Refining an antibody Fv against a bacterial histidine kinase

The target was a histidine kinase from the Terrabacteria group, possibly just one domain of it.

Target sequence: MSLFMYDMDELRSQVQEAFGDTEHYLVVVKHNNWQSDIIKLFINSLYYATDSSRQFIVYFSPKGIYEKELGTPLKSDFVLMPWHEIEELSLKPWWAHKVIRFLHLGKNMGYEVNFWGRVNKDNKANLANLVANNWRRDL

Its site combined a helical face, including I38, I39, L41 and F42, with a strand-and-loop stretch from P93 to H97 and a further loop carrying F115 and W116. Much of this surface was aromatic or aliphatic.

Starting Fv: VH: EVQLVQSGAEVKKPGASVKVSCKASGYTSPENWIYWVRQAPGQGLEWIGEIYLDDGSSNFNEKFKSRATLTVDTSTSTAYLELSSLRSEDTAVYYCARGFGMDYWGQGTLVTVSS VL: DIQMTQSPSSLSASVGDRVTITCKASQNIEIFLAWFQQKPGKAPKGLIRSASVLDSGVPSRFSGSGSGTDFTLTISSLQPEDFATYYCQQGGSDPLTFGQGTKVEIK

Modelled complex:
Amino acid sequence: MSLFMYDMDELRSQVQEAFGDTEHYLVVVKHNNWQSDIIKLFINSLYYATDSSRQFIVYFSPKGIYEKELGTPLKSDFVLMPWHEIEELSLKPWWAHKVIRFLHLGKNMGYEVNFWGRVNKDNKANLANLVANNWRRDL
Amino acid sequence: EVQLVQSGAEVKKPGASVKVSCKASGYTSPENWIYWVRQAPGQGLEWIGEIYLDDGSSNFNEKFKSRATLTVDTSTSTAYLELSSLRSEDTAVYYCARGFGMDYWGQGTLVTVSS
Amino acid sequence: DIQMTQSPSSLSASVGDRVTITCKASQNIEIFLAWFQQKPGKAPKGLIRSASVLDSGVPSRFSGSGSGTDFTLTISSLQPEDFATYYCQQGGSDPLTFGQGTKVEIK
């Protein structure tokens, strides 16, 4: 497994350029089928290691959640999931882990939020901001 | 082989503090959380909190947050639980556990609080 | 706090019996439930994670099922080494909480 090695200044610059704000983004491991991914992880820890390259920048806005996959060498735009497509969003523990759980058009999604590692340095403060502001959903 | 070795039994008076150690050895997985759980005599299990061995990030059961301190010595892969202002109801076996869903457990440390 | 209620609190059984222990969560915890075995004087030992996935080295006579609020641990043919106390534990909400335990005794 190889961790994605972004310069934090470059990462913050991308978010600043796109949204004008670096206090409402997270770097997450995205799970498109949360329950299936958790079962696979317990059965085969290698699956978790090989899937770690699916890290995303996620930015929470009054319109919804914008996503962009880390590590793409080509220019790519953030993709919006509008709030009307998102249901049951909540921050849940998973033993010691933190996971933002939600349904996107009925599909079980999970954002695993880690606080260790180079790209995750802003996650602790930004997650606290998001929780305190109800994910910016009411703005 | 993953092993968790805890410090020995302690006898304390009410109002004192106790510090229990938990040394991790053997192969280390990417999941380096140490959980702390206690069990009073003849009773069930109660989660106290957890700490990440690599950087000391921690979470607490709110019940213990004002009296419990979790620390880590990363150079020795050792986690510590310190519980202050001890009362007789704190008499319990204190366990550390490791891994997803608490796969591996230490042998336990009996802490007896008596006047 | 999510309360975990196990049933029964204790049971007596013979070697070879099928044993069923239930665990009920006060709120939906999806599949984030673990089962532990504890023998007297010993630390707990993990049996099952994510409601149904056996931990490494656990005999196949142990099985788990359920999701949401209702969970079951089954021992298909009880062996002498299975006389112990069994705990369920939820990992889906803080604080992490355990059931009160089910003691399985020899009849």

Residues are numbered sequentially along each chain. Antibody residues are labelled heavy or light, and unlabelled ones belong to the target. All structures and effects were determined by computation, not by experiment. The starting design could not be placed on the target with confidence, and each variant was built on the best design so far and compared with it.

1. With heavy F100L applied, binding to the target was predicted to be enhanced. The phenylalanine design had no reliable placement, whereas leucine at this CDR-H3 position packed against L41, F42 and W94. A smaller, branched side chain may have fitted among these hydrophobic residues more easily than a rigid ring. The substitution was carried forward.

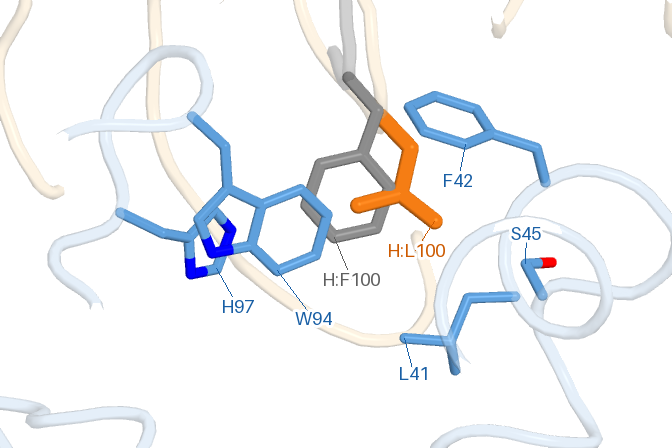
Heavy F100L near target L41, F42, S45, W94 and H97, with the old side chain gray, the new one orange and target residues blue. Throughout, dashed lines are the polar contacts of just the one model drawn; only those that persist from model to model count as bonds in the text.

2. If heavy E31D were made, the model indicated, binding would improve. Glutamate in CDR-H1 had both hydrogen-bonded to H97 and packed against it. Aspartate kept only the hydrogen bond, while heavy W33 gained packing on H97. Shortening the acid by one carbon perhaps let the neighbouring ring approach. This substitution was also kept.

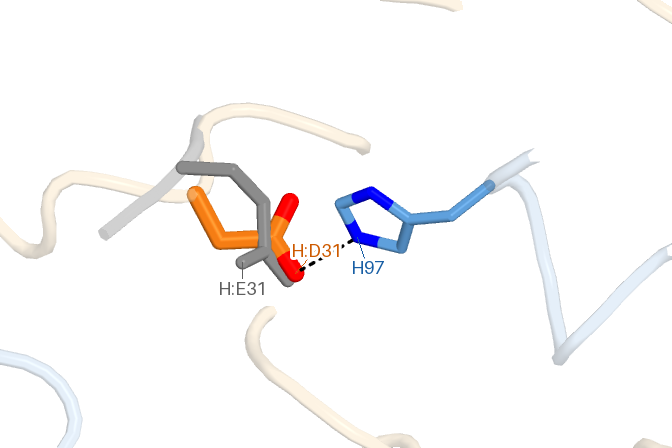
Heavy E31D beside target H97.

3. Predicted affinity following heavy E50F fell sharply. The CDR-H2 glutamate had rested against A96, and with phenylalanine no dependable complex emerged. The ring may have been too bulky, or the carboxylate may have mattered in ways its contacts did not reveal. Glutamate stayed.

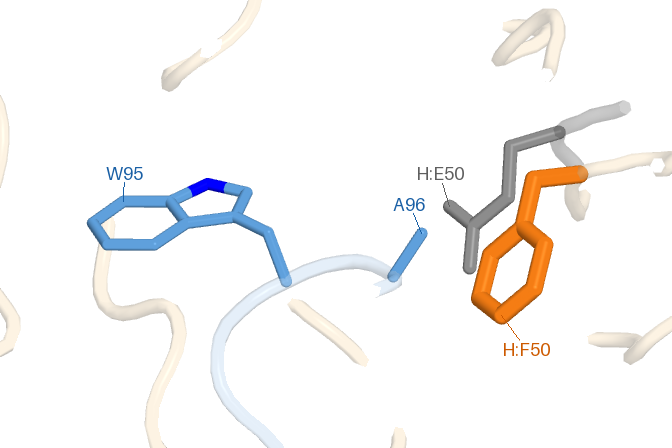
Heavy E50F near target W95 and A96.

4. Adding heavy N32Q was expected to make binding much weaker. This CDR-H1 asparagine had no consistent contact with the target, yet lengthening it left the placement of the Fv uncertain. The contacts did not explain this, though an effect on loop shape was possible. The variant was dropped.

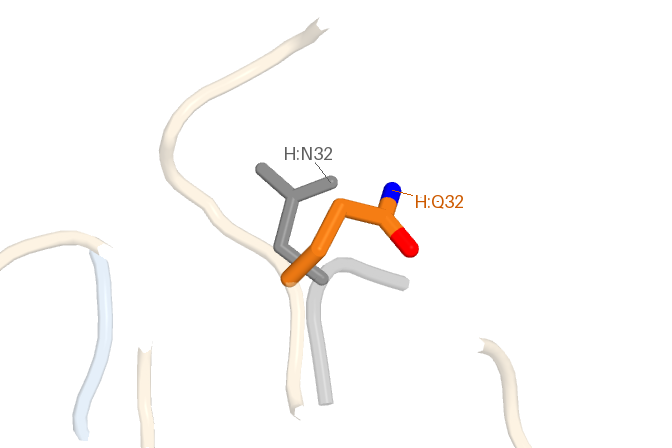
Heavy N32Q, with the variant laid onto the earlier design's pose and no target residue close enough to draw.

5. For the heavy W33Y variant, computed binding was greatly diminished. Tryptophan in CDR-H1 had packed against A96, H97 and W116, and the tyrosine version found no convincing orientation. With the surrounding residues as they stood, the smaller ring may have covered this patch too poorly. The best design so far was unchanged.

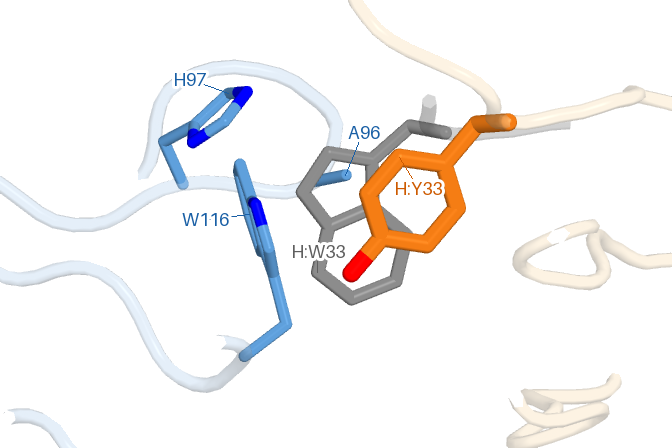
Heavy W33Y among target A96, H97 and W116.

6. With heavy Y52F applied, predicted binding was strongly reduced. The CDR-H2 tyrosine had lain against W116, and removing only its hydroxyl left the complex ill defined. That suggested a need for a polar group here, although the tyrosine had shown no hydrogen bond to the target. Phenylalanine was not adopted.

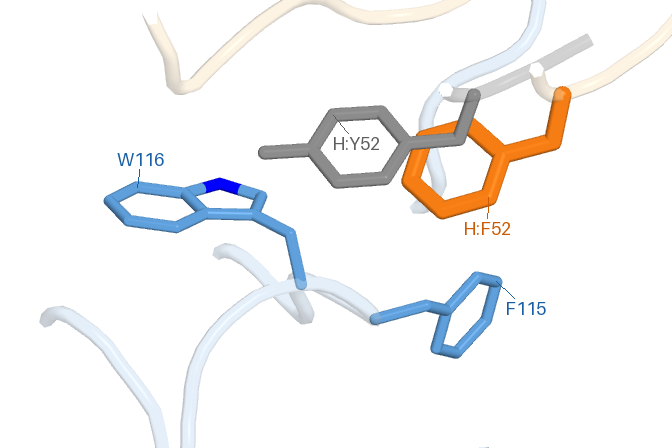
Heavy Y52F next to target F115 and W116.

7. If heavy N59A were made, binding would probably be severely compromised, according to the model. The CDR-H2 asparagine had only grazed A96, but with alanine the Fv could no longer be positioned reliably. So slight a contact did not account for the loss. Asparagine was retained.

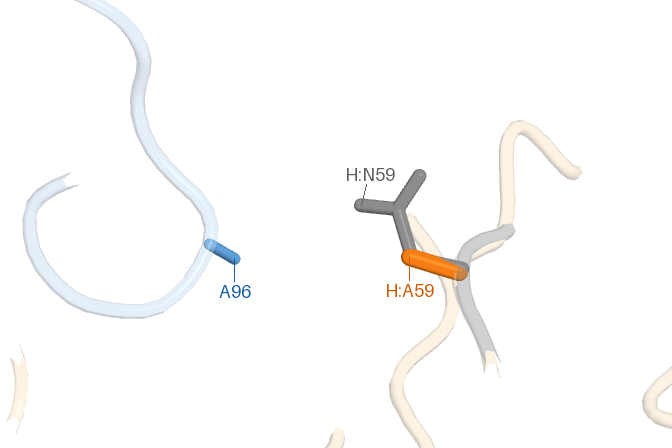
Heavy N59A near target A96, with the variant laid onto the earlier design's pose.

8. Modelled affinity following light G92M decreased steeply. The CDR-L3 glycine had just brushed P93, and methionine reached the target's K92. Elsewhere, however, heavy P30 lost its packing on S45, and light D94 lost its salt bridge with K98. The added side chain may have shifted the whole Fv, so that a local gain cost distant contacts. The variant was set aside.

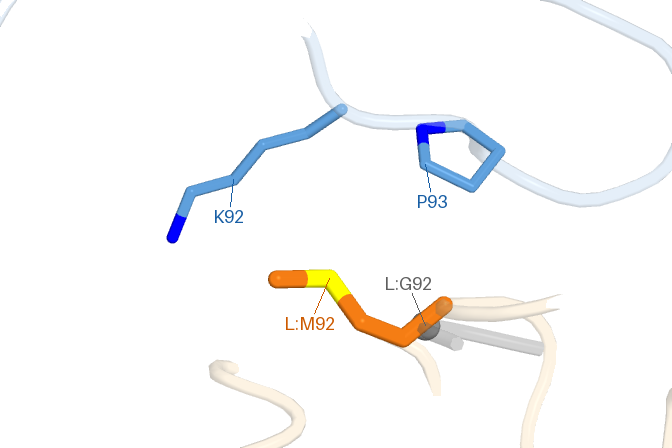
Light G92M by target K92 and P93.

9. Adding heavy E50I was predicted to make binding far weaker. Isoleucine packed on A96 as glutamate had. Heavy N32 gained contact with W116, and heavy Y52 packed on A96 and hydrogen-bonded to its backbone. Against this, heavy P30 left S45, heavy D31 lost its hydrogen bond to H97, and heavy M102 left W95. Both hydrophobic replacements had now fared badly, suggesting that glutamate's polarity or shape helped seat the heavy chain. It remained in place.

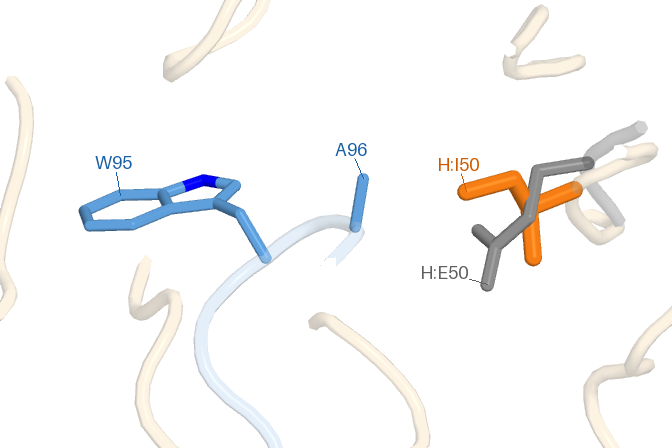
Heavy E50I near target W95 and A96.

10. For the light S50Q variant, expected binding was heavily diminished. The CDR-L2 serine had sat against F42, and glutamine gave no trustworthy complex. There was plausibly little room for a longer polar side chain against this hydrophobic helix. Serine was kept.

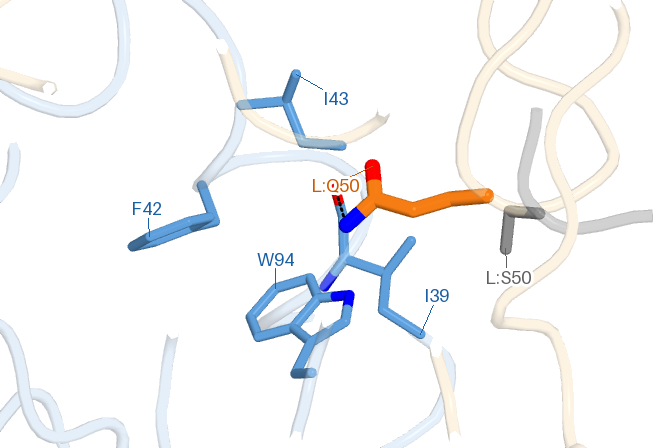
Light S50Q facing target I39, F42, I43 and W94.

11. With light I31K applied, computed binding was greatly reduced. The CDR-L1 isoleucine had packed against I39, while the lysine variant had no settled position on the target. A charged, flexible side chain was probably a poor partner for that aliphatic surface. The substitution was discarded.

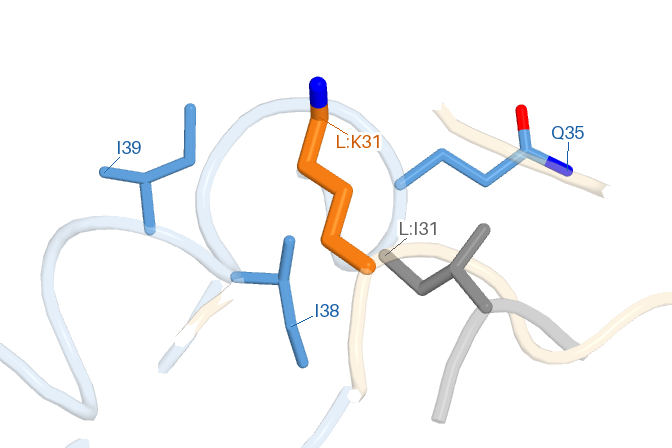
Light I31K near target Q35, I38 and I39.

12. If light I31N and light S93F were made together, the prediction ran, binding would be badly compromised. Light I31 had rested on I39, and light S93, in CDR-L3, had only skimmed P93. The double variant could not be placed with confidence. Losing the hydrophobic partner for I39 would fit the lysine result, but the new phenylalanine could also have been responsible. Neither was carried forward.

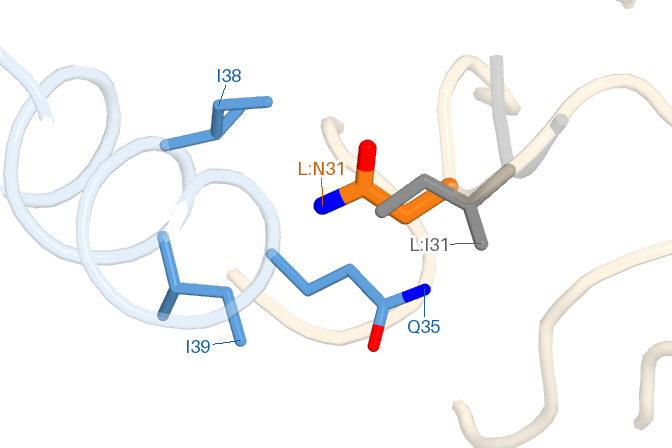
Light I31N near target Q35, I38 and I39.

13. Predicted affinity following light G91F dropped markedly. This CDR-L3 glycine had made a backbone-to-backbone hydrogen bond with W95, and phenylalanine left no credible binding arrangement. Such a bond requires the main chains to come close, which a large ring could have obstructed. Glycine stayed.

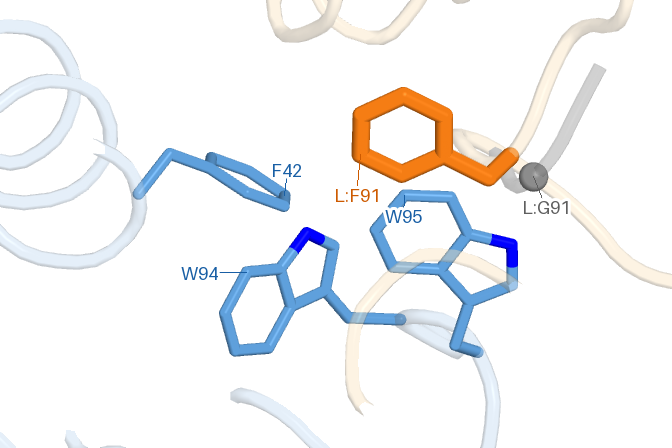
Light G91F among target F42, W94 and W95.

14. Adding heavy D31H was expected to weaken binding considerably. Aspartate had hydrogen-bonded to H97, whereas histidine left the orientation of the Fv unresolved. Both acids tried here had formed that bond, so a carboxylate seemed to suit H97 better than another imidazole. Aspartate was retained.

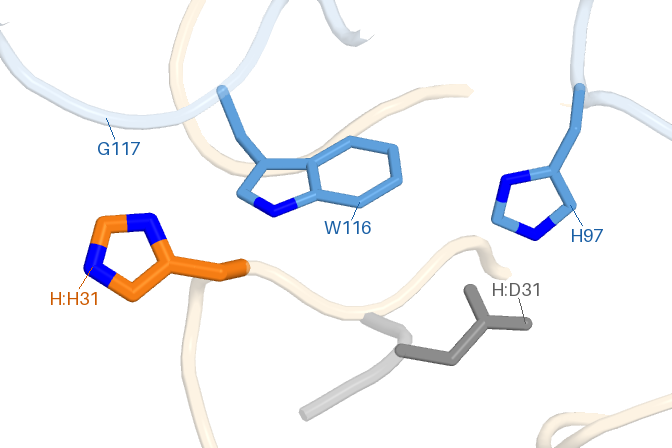
Heavy D31H near target H97, W116 and G117, with the variant laid onto the earlier design's pose.

15. For the variant combining heavy W33Y and heavy Y52N, predicted binding was enhanced. Tyrosine kept the tryptophan's packing on A96, H97 and W116. Asparagine exchanged packing on W116 for a hydrogen bond to the backbone of F115. Heavy D31 gained packing on H97 and W116, and heavy N32 on W116, though the salt bridge between light D94 and K98 disappeared. The smaller pair may have let CDR-H1 settle closer while keeping a polar group at heavy position 52. Heavy W33Y had fared badly alone and heavy Y52N was never tried alone, so the gain could be assigned only to the pair. Both were carried forward.

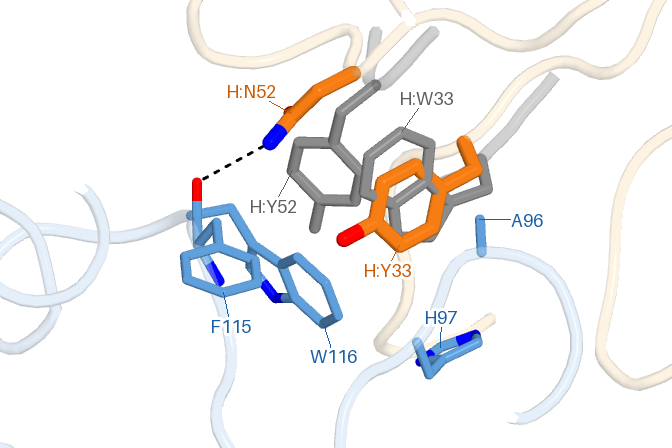
Heavy W33Y and heavy Y52N against target A96, H97, F115 and W116.

16. With heavy G101E applied, modelled binding was reduced. The CDR-H3 glycine had made only marginal contact with F42 and W95. Glutamate packed on both and hydrogen-bonded to W94, and heavy L100 gained contact with H97. However, light I31 lost I39 and light F32 lost I38. Filling this space may have eased the light chain off the helix, or placed a charge unfavourably among aromatic rings. Glycine was kept.

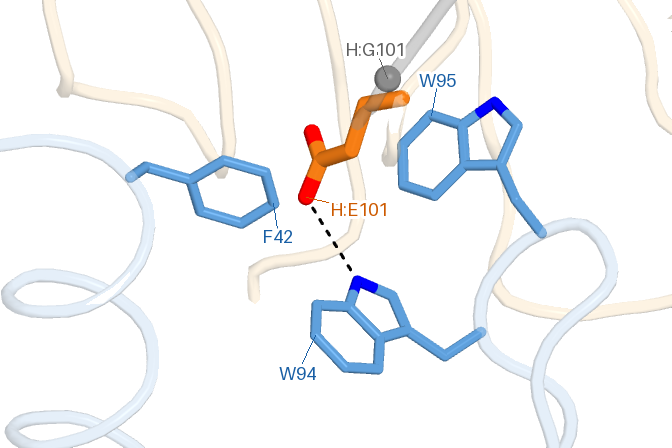
Heavy G101E among target F42, W94 and W95.

The best design overall was variant 15, carrying heavy E31D, W33Y, Y52N and F100L with the original light chain. It was predicted to bind far better than the start, with moderate confidence in its interface.

Final Fv: VH: EVQLVQSGAEVKKPGASVKVSCKASGYTSPDNYIYWVRQAPGQGLEWIGEINLDDGSSNFNEKFKSRATLTVDTSTSTAYLELSSLRSEDTAVYYCARGLGMDYWGQGTLVTVSS VL: DIQMTQSPSSLSASVGDRVTITCKASQNIEIFLAWFQQKPGKAPKGLIRSASVLDSGVPSRFSGSGSGTDFTLTISSLQPEDFATYYCQQGGSDPLTFGQGTKVEIK

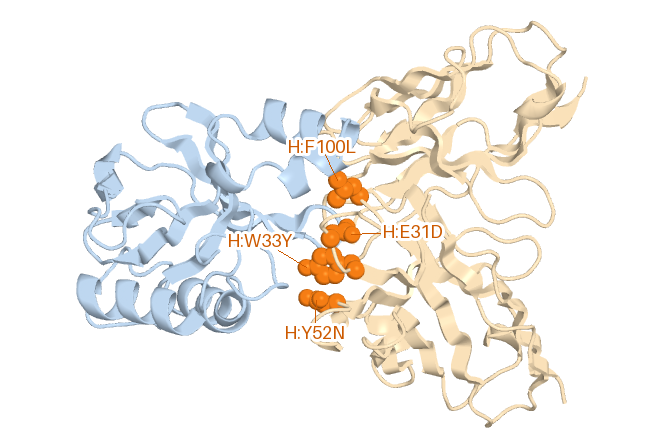
The whole final complex, with the target pale blue, the Fv pale orange and side chains that differ from the start as orange spheres.

For this target, the predictions favoured close hydrophobic packing around F42, W94 and W95. Leucine at heavy 100 met L41, F42, Y48 and W94, while isoleucine at light 31 and phenylalanine at light 32 covered I39 and I38. W95 was surrounded by heavy Y35 and M102 and light F32, A34, Q89 and L96, and bonded to the backbone of light G91. Around A96, H97, F115 and W116, the preferred set was a short acid at heavy 31, glutamate at heavy 50, and tyrosine at heavy 33 paired with asparagine at heavy 52. Salt bridges from heavy D55 to K124 and light E30 to R101 also appeared, but were not tested.

The predictions argued against enlarging light G91, G92 and S50 or heavy G101, putting hydrophobic residues at heavy 50, or facing I39 with a charge. They also favoured keeping heavy N32 and N59, however modest their contacts. A new local contact was worth little when the rest of the interface loosened.